Engineer: The target is the HTH-type transcriptional regulator BetI from Hypericibacter: MTLASRRRFRREELIDATITAIYEDGLKDTTLAGIGKRAGLSPALVNHYFDGKEALLEATMRRLLRNLGDDIARRLPAEPTPLGRLHAIIDGCFSRRHFLPESMVAWLTFWLEVRRNPRFARLQRILNHRFESNIMFALRQMVPEPLAADIFLGLTALIDGFWWAYALDAKRVQPAQARRLCRDYLASRLPPSALSKVGPSTIARPKRGLRPSSTRKARS

The starting design is a 91-residue minibinder: MEFLDELKEDIYEYVMYLPNFDDPKFRKFLKKMYKEFKKLVEKLKKIGDKEEAKEEILEFFEDYAEKMKQEFPDYSSLFEYLIKFVIEALE

The two are predicted to dock like this:
Amino acid sequence: MTLASRRRFRREELIDATITAIYEDGLKDTTLAGIGKRAGLSPALVNHYFDGKEALLEATMRRLLRNLGDDIARRLPAEPTPLGRLHAIIDGCFSRRHFLPESMVAWLTFWLEVRRNPRFARLQRILNHRFESNIMFALRQMVPEPLAADIFLGLTALIDGFWWAYALDAKRVQPAQARRLCRDYLASRLPPSALSKVGPSTIARPKRGLRPSSTRKARS
Amino acid sequence: MEFLDELKEDIYEYVMYLPNFDDPKFRKFLKKMYKEFKKLVEKLKKIGDKEEAKEEILEFFEDYAEKMKQEFPDYSSLFEYLIKFVIEALE
Repeated sequence: MTLASRRRFRREELIDATITAIYEDGLKDTTLAGIGKRAGLSPALVNHYFDGKEALLEATMRRLLRNLGDDIARRLPAEPTPLGRLHAIIDGCFSRRHFLPESMVAWLTFWLEVRRNPRFARLQRILNHRFESNIMFALRQMVPEPLAADIFLGLTALIDGFWWAYALDAKRVQPAQARRLCRDYLASRLPPSALSKVGPSTIARPKRGLRPSSTRKARS
Repeated sequence: MEFLDELKEDIYEYVMYLPNFDDPKFRKFLKKMYKEFKKLVEKLKKIGDKEEAKEEILEFFEDYAEKMKQEFPDYSSLFEYLIKFVIEALE
């Protein structure tokens, strides 16, 4: 193990311990000493890897942000249509890898601190803009801008609401249910033509042939 | 200038998760842009003027906006969101 990979491994152990500490003890009662004890490191050694509690909390939030982004990004190549890409975003938000009690409690905890902590505000800005660009890019391919903006607001409110409810009580929200309800919302707001699999937006050869566009049954 | 290092990290986290990053040509374009942005940041650290740095950074991304419109016309809205992010990050 190289020196750089050992340092990365130790930093990840401390981040994992931080998520657990927030979940079990709450942010107020989370200390560098407690985090170190969970990771088998002294407080002094923790400070070797992170310059204080604030730096470790920021690194923890950044890791959550990256994990979510990676999970969504992993799903996007399999989805050639704008609707399929919206489904991939929904699936990433409620994935078994990231829709976990500890992660959602950590997100809620950082959410509450955004107004008073510039480090967390910066990271929240990244999350907000990533959702906006990813969702709006897909929506603008299917509907006019005013409708796209309304759907974006509604969809993100649903996602946020399920994250919040799950953080407060994991038994209230089943991941499959959250995904289904978000998909149902999209289907209720999109015109029938946007829900069709026959479209010019596919980047690969469609498995079903492009039947003549003259058929009126789809009504487009 | 600590804000430049923070901006560099934030731009990375945003740009590398743009919706069409899985497009190889677009990914190459974004990686080239980020590499050039890192060089700009190192230059701006030597100058040490915060307001000049903000102007240079905005101009950099506006110039890349034109390149993106020309090379990737179907992705023009992604650039609009990038500029919006940069403007907010510089505030």

Where do they meet?

Analyst: On a mostly helical, arginine-rich face of the target. Binder helices 1 and 4 flank target I126 and H129, while a binder loop reaches target F137. All structures and outcomes here are computed rather than measured, and may be mistaken.

Engineer: Binder E6 forms a salt bridge with target R122, and loop residue N20 rests on target F137. Would E6R with N20D bind better or worse than the incumbent, our best design so far?

Analyst: Worse, the prediction says. D20 keeps its contact, but R6 sits beside target R119 and R122, and the binder shifts. Repulsion is plausible, though the edits aren't separated.

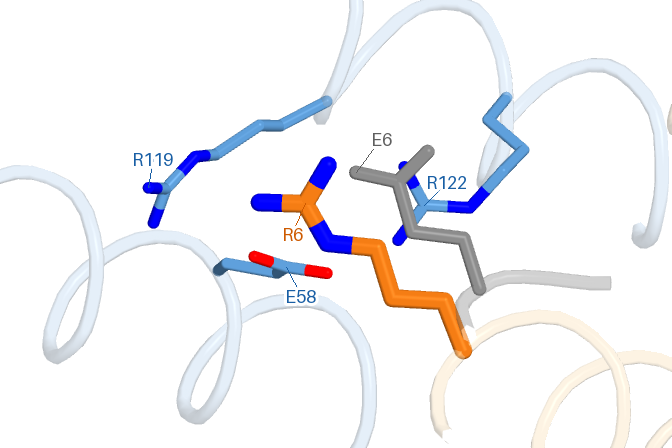
E6R near target E58, R119 and R122, with the old side chain gray, the new one orange and target residues blue. Here and below, any dashes link polar atoms that lie close in one sampled model; the text counts only contacts that most of the models share.

Engineer: Binder Y12 has no steady contact, L18 grazes target S133 and N134, and Y81 lies on target E132, S133 and M136, hydrogen bonding to R140. Do Y12W, L18N and Y81W push affinity up or down?

Analyst: Down, as modelled. W12 brushes target R66, N18 meets R130, and W81 moves to R125, I126 and H129 in a shifted pose. Losing the tyrosine's hydrogen bond may contribute.

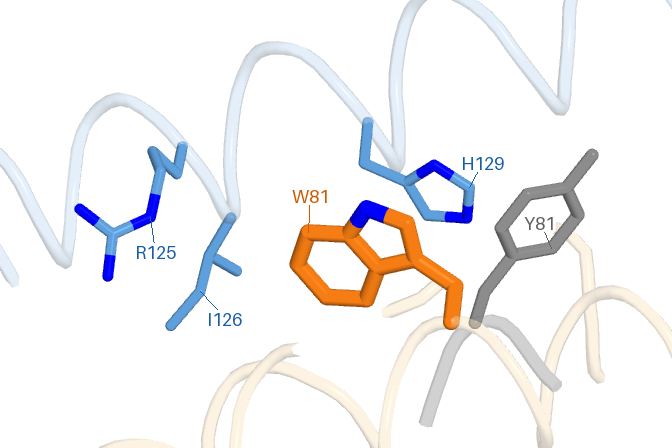
Y81W with target R125, I126 and H129, the old binder laid onto the new pose.

Engineer: In helix 1, E13 lies against target R66 and I126, pairing with R66's charge. Would E13L make a stronger or weaker binder?

Analyst: Much weaker, by prediction. Leucine touches both residues, but the salt bridge goes, the pose shifts, and binder Y14 and Y17 lose side-chain hydrogen bonds. The bridge may help position this particular design.

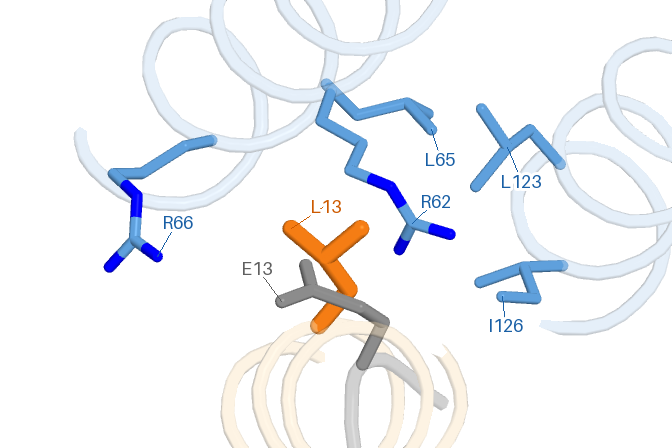
E13L among target R62, L65, R66, L123 and I126.

Engineer: A89, in helix 4, only skims target R125. After A89R, does binding go down?

Analyst: No, predicted binding stays about level, so the incumbent stands. R89 reaches target R122, where like charges may cancel the benefit of added contact.

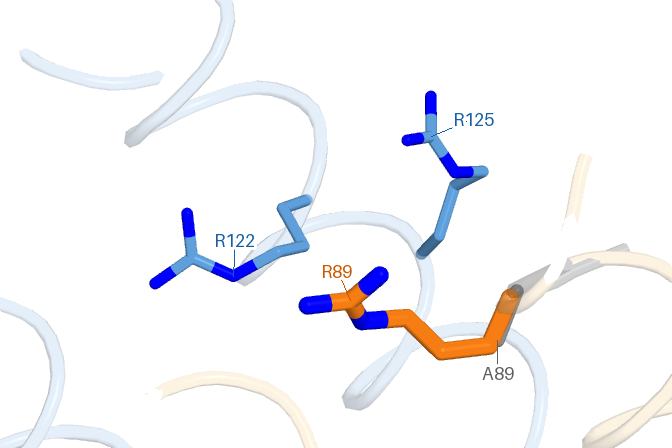
A89R beside target R122 and R125.

Engineer: Binder Y17 covers target G69, D70 and R130 and hydrogen bonds to D70. P19 sits on target S133, N134 and F137. Is the Y17A, P19N version a better binder?

Analyst: No, it is predicted to be far poorer. A17 retains only target R130, N19 makes no lasting contact, and the pose moves. Losing two rings probably strips away close packing, but their shares are unknown.

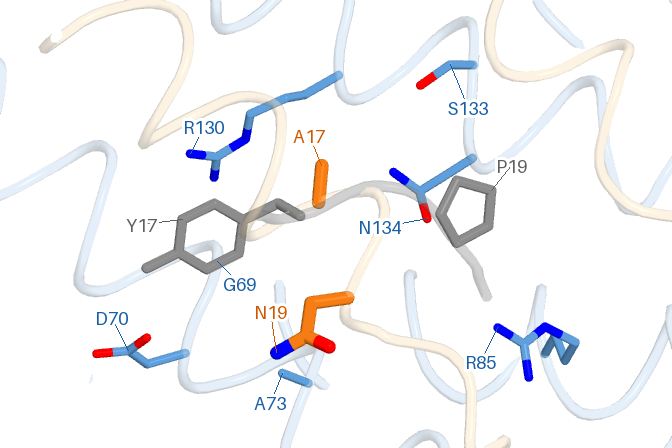
Y17A and P19N near target G69, D70, R130, S133 and N134.

Engineer: Back to A89, just brushing target R125. Is it true that A89M outperforms the incumbent?

Analyst: True in the prediction, and it becomes the incumbent. M89 lies against target R122. Methionine presumably supplies arginine's reach without its repelling charge.

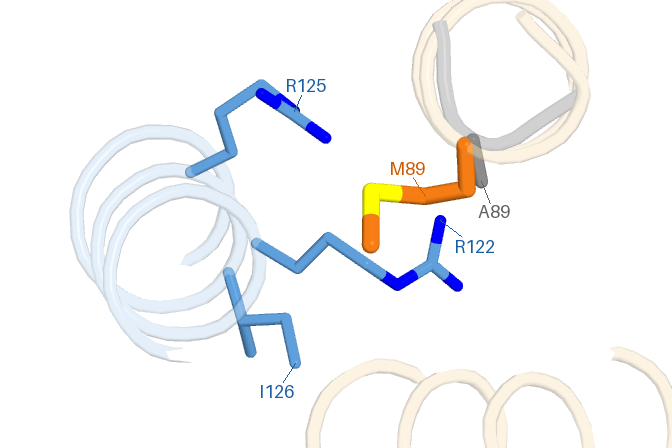
A89M near target R122, R125 and I126.

Engineer: F85, in helix 4, presses on target I126 and H129. Would F85L bind better or worse?

Analyst: Far worse, as computed. Leucine touches the same pair, but binder E80 and K84 lose their salt bridges to target R140 and E132. The larger, flat ring may seat the helix.

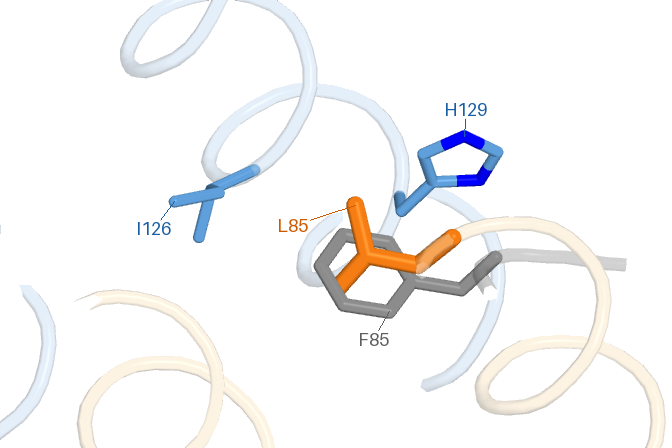
F85L against target I126 and H129.

Engineer: Binder D10 bridges target R62 and R122, L78 touches target F137, and E88 hydrogen bonds to target H129. Which way do D10N, L78I and E88D move affinity?

Analyst: Predicted affinity goes up, and all three carry forward. N10 hydrogen bonds to target R62, I78 stays on F137, and D88 keeps H129 while adding a salt bridge to R125. The shorter acid may fit better, but no edit can take individual credit.

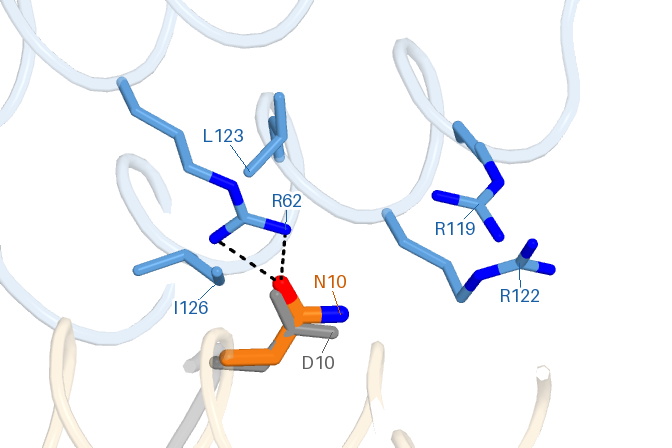
D10N among target R62, R119, R122, L123 and I126.

Engineer: Binder Y14 lies on target H129 and R130 and hydrogen bonds to S133. In the loop, D22 pairs with target R85. Stronger or weaker with Y14H and D22V?

Analyst: Much weaker in the prediction, with no reliable placement of the binder and so no contacts to interpret. Histidine may fall short of target S133, and valine cannot form a salt bridge.

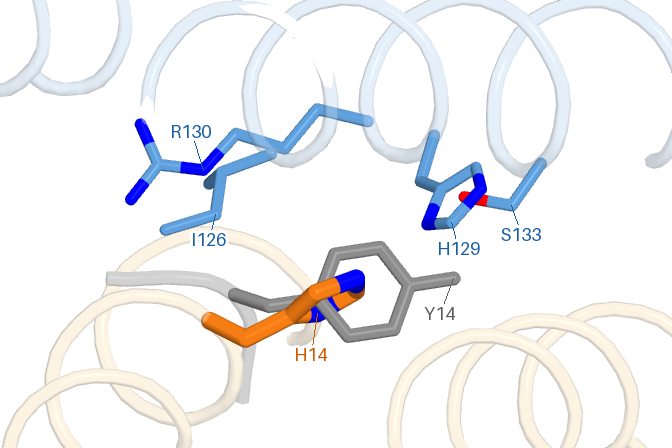
Y14H with target I126, H129, R130 and S133.

Engineer: Binder N10 touches target R62 and I126, Y14 reaches target S133, and D88 holds target R125 and H129. Does binding drop after N10W, Y14H and D88N?

Analyst: Yes, predicted binding drops sharply, and the pose is again uncertain. Y14H is the shared suspect, though tryptophan's bulk or the lost negative charge could also matter.

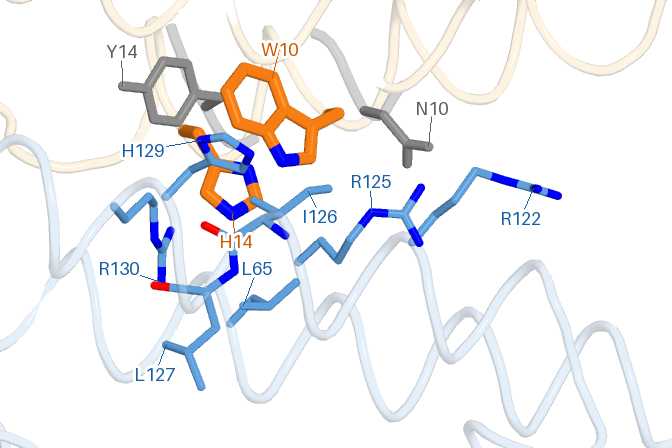
Y14H and N10W near target L65, I126, H129 and R130, the variant laid onto the earlier design's pose.

Engineer: Binder D22 pairs with target R85, and another loop residue, D74, hardly reaches target R205. Do D22F and D74F give a better binder?

Analyst: No, a poorer one is predicted. F22 meets target L76, and F74 meets F137 and Q141. The added hydrophobic contact perhaps fails to repay the lost salt bridge.

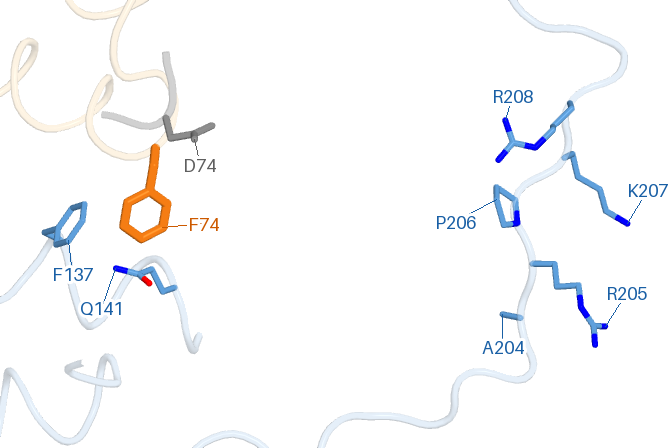
D74F near target F137, Q141 and R205.

Engineer: Binder P19 rests on target S133, N134 and F137. Does P19N alone outperform the incumbent?

Analyst: No, it underperforms by a wide predicted margin, with no dependable pose. Proline restricts the backbone, so it may hold the loop in shape as well as packing.

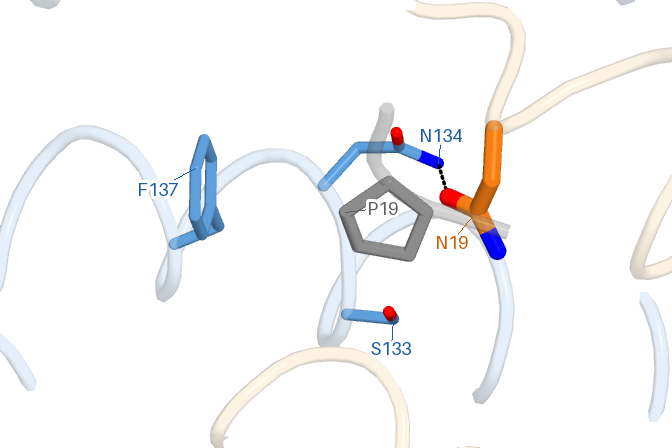
P19N beside target S133, N134 and F137.

Engineer: Binder E13 still pairs with target R66 and touches I126, while loop residue F21 has no regular contact. Would E13L with F21T bind better or worse?

Analyst: Better, as modelled, giving a new incumbent. L13 nestles against target R62, L65, R66 and I126, where leucine can suit the nonpolar residues and arginine stems. T21 makes no steady contact. Since E13L alone fared badly in the starting design, its effect apparently depends on F21T or the edits adopted since.

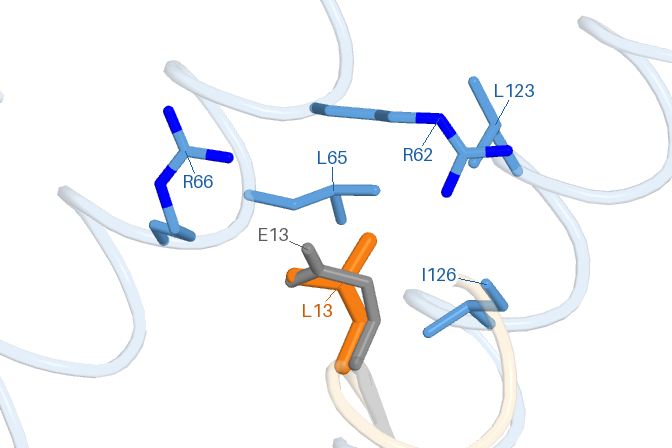
E13L surrounded by target R62, L65, R66, L123 and I126.

Engineer: Binder N10 hydrogen bonds to target R62, Y75 grazes target I203, and Y81 touches target S133 and bonds to R140. Up or down with N10D, Y75S and Y81W?

Analyst: Far down, by prediction. D10 bridges target R62, S75 has no stable partner, and W81 again moves to R125, I126 and H129 as the pose shifts. That repetition suggests tryptophan displaces the binder, though it is never tried alone.

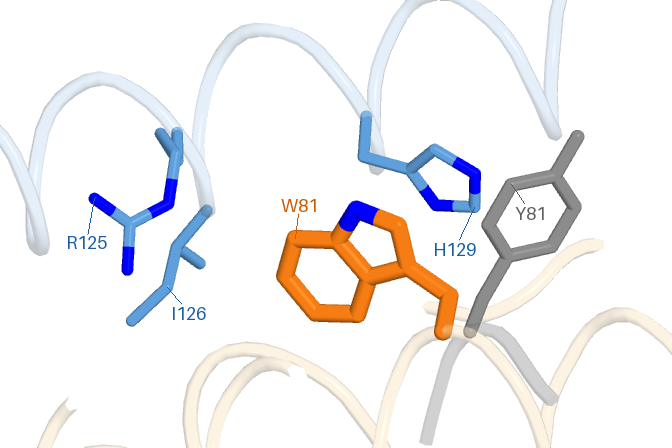
Y81W near target R125, I126 and H129, the old binder superimposed on the new pose.

Engineer: Binder P19 sits on target S133, N134 and F137, D22 touches target L76 and P77 and bridges R85, and Y75 skims target I203. Do P19N, D22N and Y75S strengthen or weaken binding?

Analyst: They are expected to weaken it. N19 makes a backbone hydrogen bond to target N134, N22 only brushes L76 and P77, and S75 meets F137. The lost proline packing and salt bridge probably outweigh those gains.

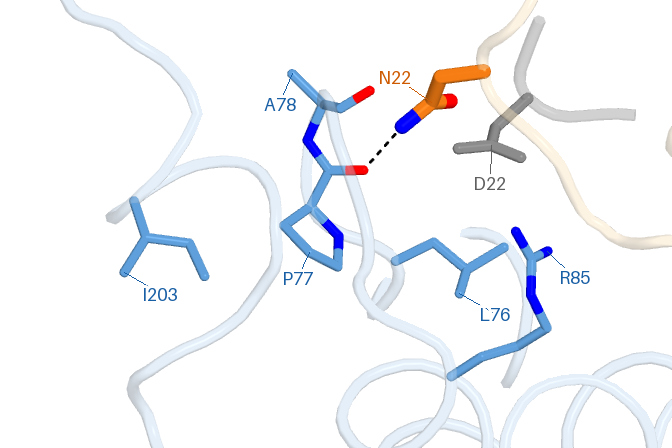
D22N near target L76, P77 and R85.

Engineer: Binder E2 grazes target R119, P19 lies on target S133, N134 and F137, and D74 now skims F137. After E2K, P19M and D74N, does binding fall?

Analyst: Yes, in the prediction. M19 reaches target I72, L76, R85, I89 and N134, and N74 still skims F137. But K2 puts positive charge near target R119, and binder E6 loses its packing on R119 and R122. Repulsion or a looser loop could offset methionine's extra contacts.

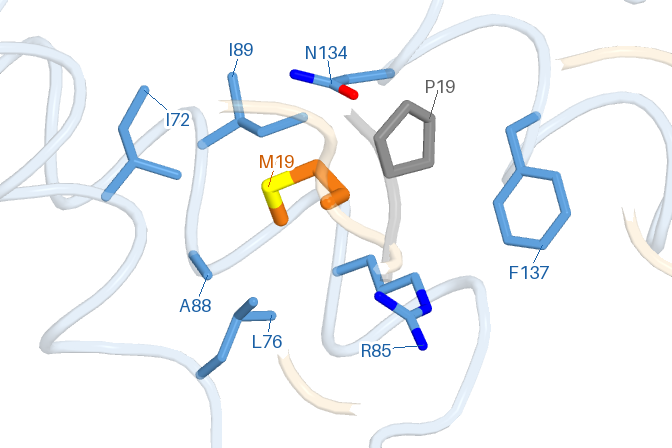
P19M among target I72, L76, R85, I89, N134 and F137.

Engineer: Which design comes out best overall?

Analyst: The one carrying D10N, E13L, F21T, L78I, E88D and A89M, predicted to bind far better than the start: MEFLDELKENIYLYVMYLPNTDDPKFRKFLKKMYKEFKKLVEKLKKIGDKEEAKEEILEFFEDYAEKMKQEFPDYSSIFEYLIKFVIDMLE

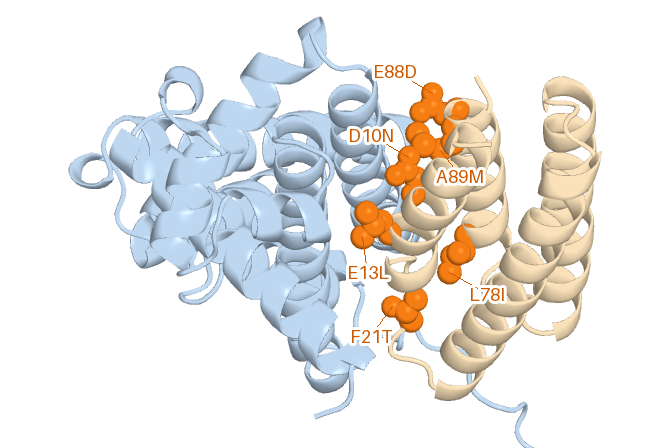
The final complex, target pale blue and binder pale orange, with side chains that differ from the start as orange spheres.

Engineer: So what does this target want from a binder?

Analyst: The predictions favor an aromatic centre: binder Y14 on target H129 and S133, Y17 on D70 and R130, Y81 reaching R140, and F85 on I126 and H129. The evidence is most direct for F85 and for the loop's P19, each replaced alone.

Around these, they favor acids at binder positions 6, 22 and 88, facing target R122, R85 and R125. Not every arginine needs an acid, since neutral N10 and L13 serve in the final combination. Methionine is favored at 89, although it has no steady contact in the final model.

They argue against bringing positive charge near target R119 and R122, shrinking the central rings, putting tryptophan at 81, or replacing the proline.